# Editing a minibinder against a Thermoproteus tenax enzyme

The target is a 2'-5' RNA ligase related enzyme from Thermoproteus tenax.

Target sequence: MEGFRPVKPHITLLKLRRPIETTVSARRFLATLGEVVILPSRSKPRFIALEAKPYSDFLSLRRALEVAVGGSLEERYIEFRPHATLYSVRLKRPSEDELEPALREAASLRGFSFEVREVHLVDTTGGEYKSLRSIKLA

Starting binder sequence: MRRRRRPGFDIRVFSDENAPYLLEELYDYLLFARARGAADDPEGQEEIERYKARLQEEFERYQREEQ

None of these binders was made or tested, and all structures and effects on binding are computed predictions.

## Step 1: F14I

The binder's F14, in the loop just after its strand, rested against target F114. Replacing it with isoleucine was predicted to strengthen binding, and F14I entered the template, the best design so far and the basis for further edits.

I14 lay against target H120 instead, while binder L23 gained contact with target F112 and F114. The smaller side chain may have let the binder's first helix settle onto this aromatic patch.

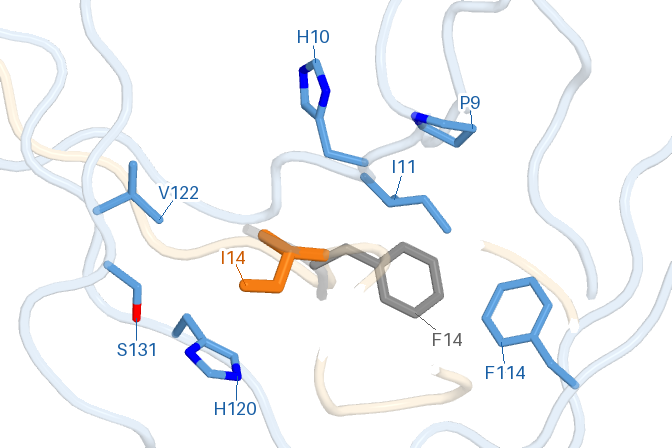
F14I near target H10, F114 and H120, with the old side chain in gray, the new one in orange and target residues in blue. Each close-up shows one of several predicted models, with close polar atoms joined by dashes; the text goes by what most predictions agree on, which may be fewer bonds.

## Step 2: F9Y + R12F

Both positions lie on the binder's strand. F9 touched target R18, P19, D123 and L132 and made a backbone hydrogen bond with L16. R12 hydrogen-bonded to target H10 and T12, lay against V122 and Y129, and paired with the backbone of H120.

The double edit ranked lower and was dropped. The variant could not be placed reliably on the target, so there were no new contacts to interpret, and this step alone could not say which edit was responsible.

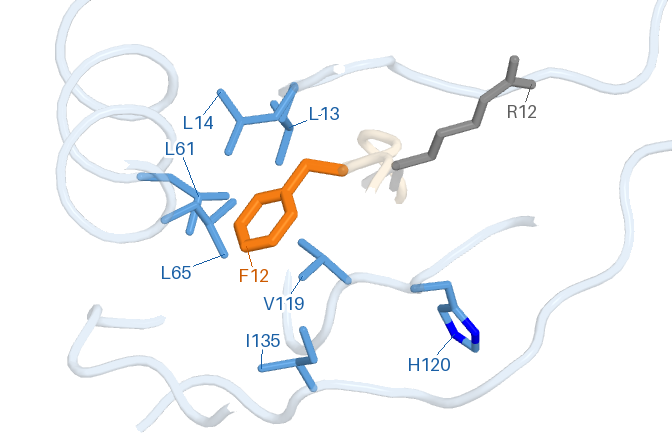
R12F, with the variant overlaid on the template's pose, shown with target L13, L14, V119 and H120.

## Step 3: I11V

In the middle of the binder's strand, I11 made backbone hydrogen bonds with target L13 and L14 and nestled among L14, L16, L65 and V119. Valine was predicted to leave binding essentially unchanged, so the template kept isoleucine.

V11 retained all these partners. Both side chains are hydrophobic and beta-branched, a shape that suits strands, and the site apparently tolerated one carbon fewer.

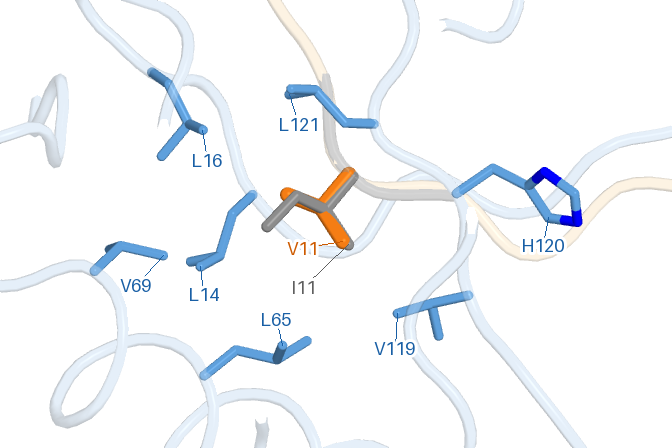
I11V among target L14, L16, L65 and V119.

## Step 4: R12A

This edit removed most of the binder's R12 side chain, which reached target H10, T12, V122 and Y129. The variant ranked about level with the template and was not kept.

A12 preserved only the backbone bond with target H120, while binder I14 picked up contact with target V122. The arginine's contacts therefore seemed dispensable, and their loss was an unlikely explanation for step 2.

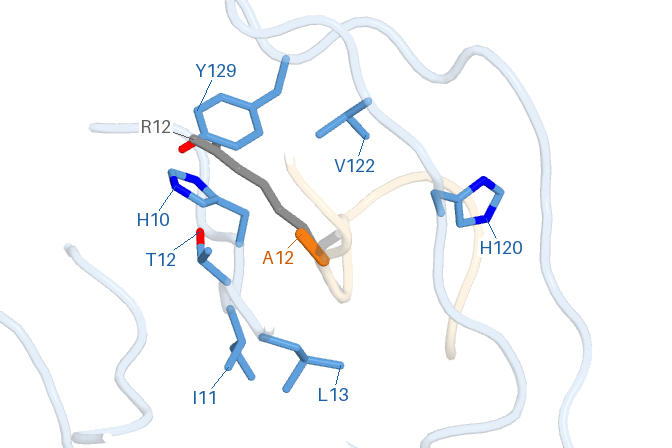
R12A beside target H10, T12, H120, V122 and Y129.

## Step 5: F9Y

Here the binder's F9, lying against target R18, P19, D123 and L132, became tyrosine with no accompanying edit. No appreciable change in binding was predicted, and the template stayed as it was.

Y9 kept the same partners and also reached target R17, so there seemed to be room for a hydroxyl. By inference, the trouble in step 2 came from the bulky ring of R12F, alone or in combination with F9Y.

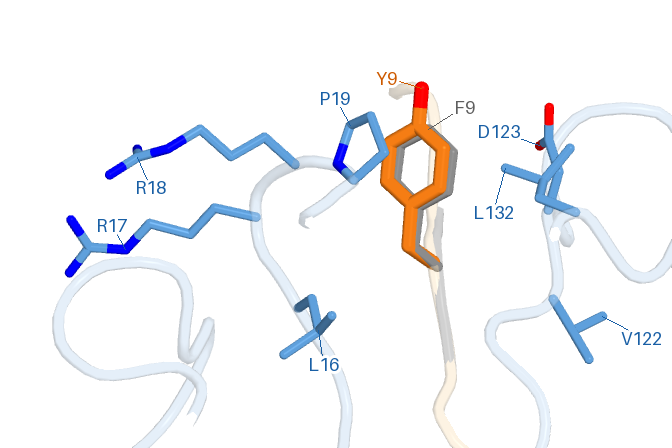
F9Y with target L16, R17, R18, P19, D123 and L132.

## Step 6: R6E

R6, in the loop before the binder's strand, formed a salt bridge with target E74. Reversing its charge was expected neither to help nor to hurt, and the edit was left out.

E6 gave up the bridge and only grazed target T125. A salt bridge from a flexible loop may be worth little, since water competes for both charges.

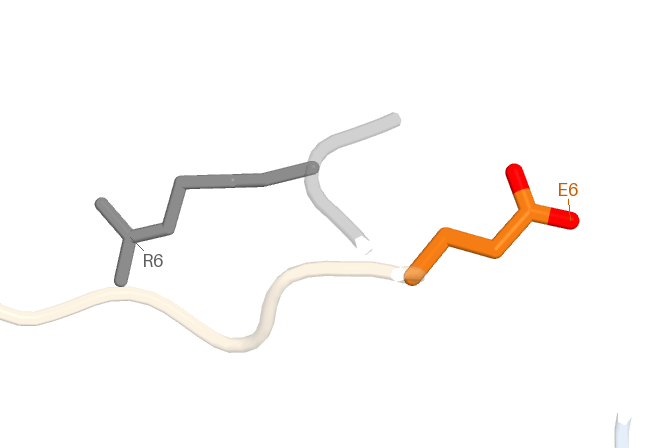
R6E, with the old binder overlaid on the new pose and no target residue near enough to draw.

## Step 7: E17Q

The binder's loop residue E17 had no lasting contact with the target in this template. With glutamine, its uncharged counterpart, the design ranked much the same, and E17 was retained.

Q17 came to rest against target H120. Neither this contact nor the removal of the charge appeared to matter much.

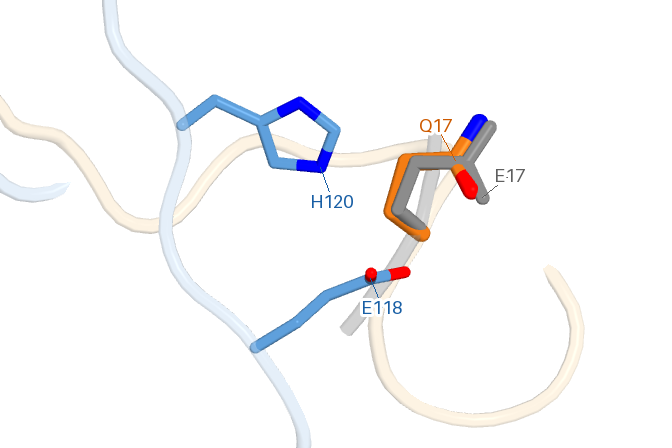
E17Q near target E118 and H120.

## Step 8: L22P

L22, at the beginning of the binder's first helix, touched target F112. Proline was predicted to stabilize the complex greatly, and L22P joined F14I in the template.

P22 sat against target F114. Binder Y21 also gained contact with F114, and binder L55 with F112, although the salt bridge from binder K52 to target E105 disappeared. Proline disrupts the middle of a helix but often suits its first turn. It may have stiffened this junction in a shape that fitted the aromatic patch, while offering its own ring as a hydrophobic surface.

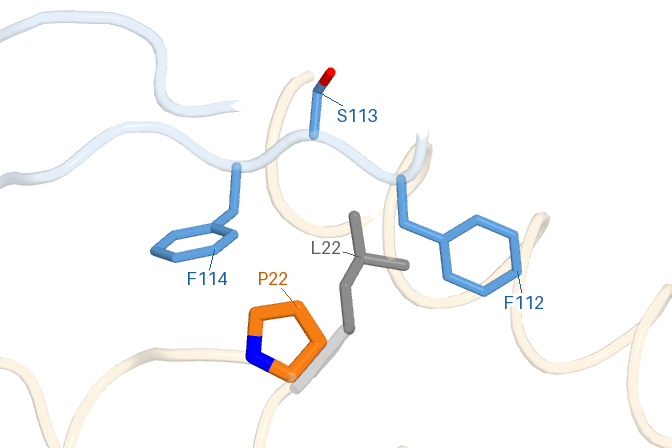
L22P beside target F112, S113 and F114.

## Step 9: F59M

From the binder's second helix, F59 covered target F112, S113 and F114. The methionine variant was expected to be a weaker binder and was set aside.

M59 reached only F112, and binder Y21 lost its contact with target F114. Methionine is hydrophobic too, but its slim, flexible chain probably could not span the patch as a flat ring did.

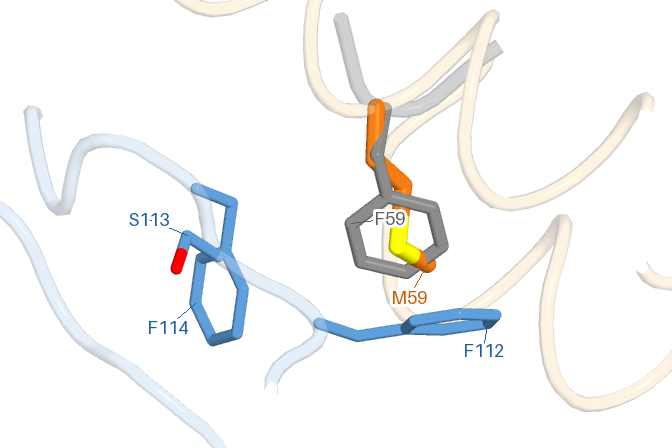
F59M facing target F112, S113 and F114.

## Step 10: Q63Y

Farther along the same helix, binder Q63 touched target L30 and S113 and hydrogen-bonded to the S113 backbone. Tyrosine was predicted to weaken binding, so the template kept glutamine.

Y63 held on to target L30 alone, and the neighboring binder Y62 lost its contacts with target F114 and E115. A small amide can donate a hydrogen bond to an exposed strand edge, whereas the large ring likely could not and disturbed its neighbor as well.

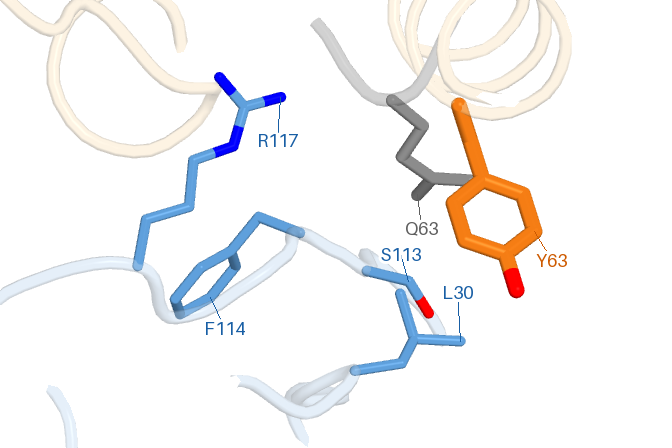
Q63Y with target L30, S113, F114 and R117.

## Step 11: L30Y

The binder's L30, on its first helix, fitted against target P6, L86 and Y87. With tyrosine there, the design ranked far lower and was discarded.

No dependable binding arrangement emerged for the variant. A plausible explanation is that this hydrophobic site accommodated leucine but had no room for a longer, rigid ring with a polar tip.

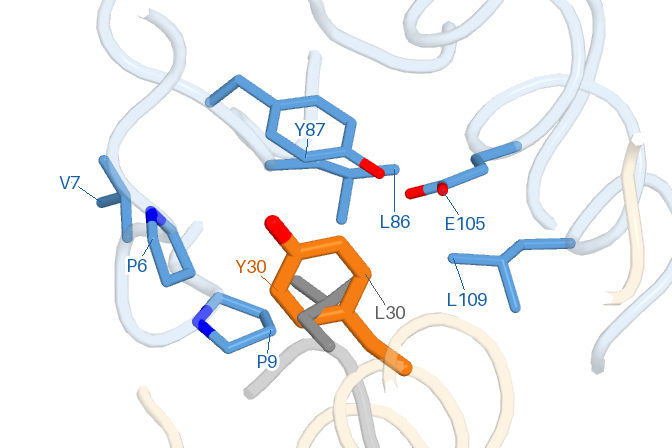
L30Y among target P6, P9, L86, Y87 and L109.

## Step 12: A33K

One helical turn later, binder A33 only brushed target E105. Lysine was predicted to destabilize the complex severely, and alanine stayed.

K33 lay against E105 but formed no salt bridge, despite the opposite charges. Meanwhile binder Y29 lost contact with target E105, and binder L26 with target P9. The long side chain may have wedged the helix away from the surface.

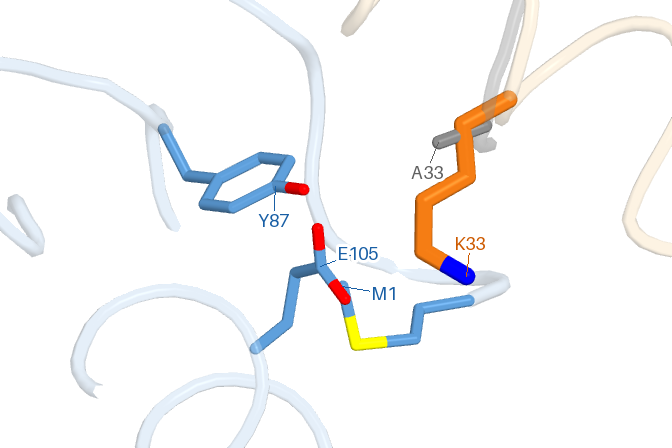
A33K near target M1, Y87 and E105.

## Step 13: G8E + L55K

G8, just before the binder's strand, hydrogen-bonded through its backbone to target T124 and T125. L55, on the binder's second helix, touched target F112. Together the edits were expected to hurt binding badly, and neither was adopted.

The variant's position on the target was too uncertain to yield contacts. Glutamate might have crowded a close backbone approach, or lysine might have put a charge against the aromatic patch. Neither edit was tried alone, so the cause remained open.

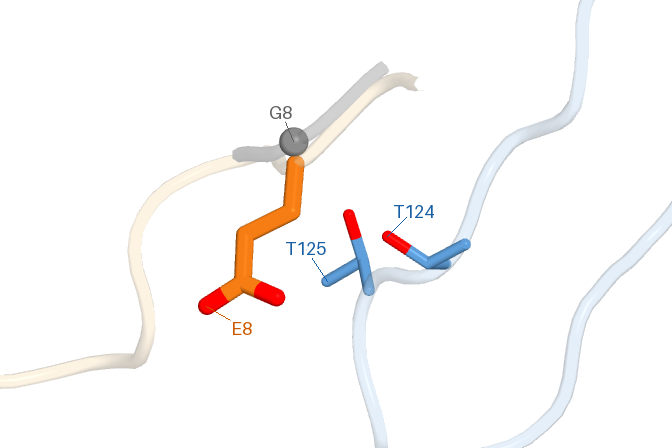
G8E next to target T124 and T125.

## Step 14: P20G

P20 sat in the loop leading into the binder's first helix and made no persistent contact with the target. The glycine variant ranked lower and was not carried forward.

G20 had no stable target partner either, but binder Y21 lost contact with target F114, and binder Q56 with target F112. Exchanging the most constrained residue for the most flexible one may have loosened the loop that positioned Y21.

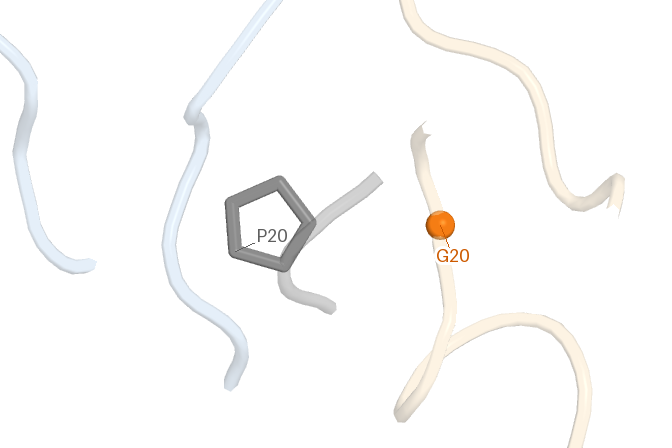
P20G, with the old binder overlaid on the new pose and no target residue within drawing range.

## Step 15: A19K

In the same binder loop, A19 likewise lacked a consistent target partner. Lysine was predicted to weaken binding, and the template was left unchanged.

K19 formed no lasting interaction, even with target E118 nearby. Binder Y21 again lost target F114, and binder Y62 lost its hydrogen bond to the backbone of target E115. A shift in the loop is possible, though the contacts did not show how lysine would cause it.

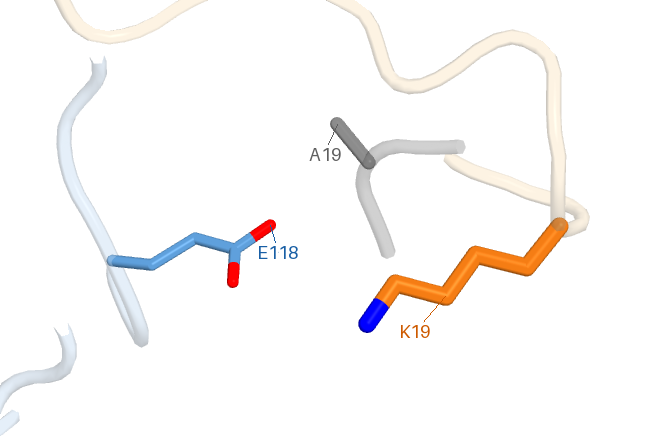
A19K near target E118, with the old binder overlaid on the new pose.

## Step 16: F9I + Q63N

The binder's F9 lay against target R18, P19, D123 and L132, while its Q63 touched target L30 and bonded to the S113 backbone. This pair of smaller side chains was expected to give a stronger binder, and both edits entered the template.

I9 kept its backbone bond with target L16 and traded contact with L132 for hydrophobic contact with L16 and L121. N63 kept the S113 bond, added one to the backbone of target E115, touched F114 and bonded through its own backbone to R117.

Isoleucine may have fitted more deeply between the target's strands, and the shorter amide may have matched the strand edge better. Because the edits came together, neither could be credited alone.

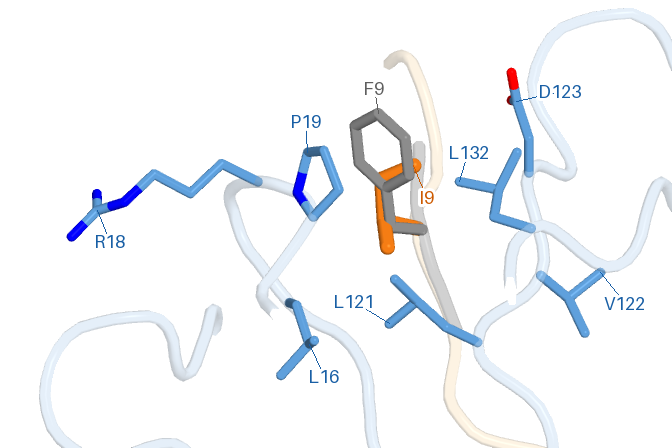
F9I with target L16, R18, P19, L121 and D123.

## The final design

The best design overall carried F9I + F14I + L22P + Q63N and ranked far higher than the starting binder, with a confidently predicted interface.

Final binder sequence: MRRRRRPGIDIRVISDENAPYPLEELYDYLLFARARGAADDPEGQEEIERYKARLQEEFERYNREEQ

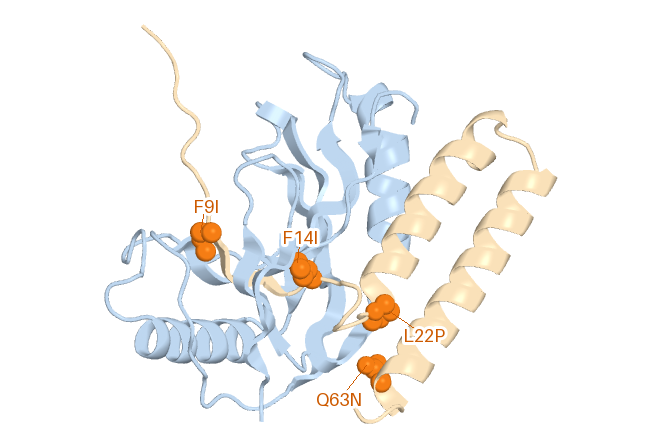
The final complex, with the target in pale blue, the binder in pale orange and the side chains that differ from the start as orange spheres.

## What this target wants from a binder

The predictions favored a binder strand, at positions 9 to 13, that paired by backbone hydrogen bonds with target I11 to L16 on one side and H120 to V122 on the other. Position 11 accepted isoleucine or valine against target L14, L16, L65 and V119. Position 9 tolerated either phenylalanine or tyrosine and held isoleucine in the best design. Just beyond the strand, isoleucine was preferred to phenylalanine at 14.

The target's F112 and F114 patch was best served by proline at binder position 22 and an aromatic ring at 59, with binder Y21, L23 and L55 alongside. At 63, the predictions favored a small amide able to bond to the target's backbone. On the first helix, they favored leucine at 30, against target P6, L86 and Y87, and a small alanine at 33. Binder A19 and P20 were worth preserving, probably for the shape of their loop.

The predictions argued against tyrosine at 30 or 63, lysine at 19 or 33, glycine at 20 and methionine at 59. Phenylalanine at 12 and the G8E + L55K pair were also suspect, on less direct evidence. Charged side chains offered little where they were tested: binder R6, R12 and E17 could each be replaced with almost no predicted effect on binding.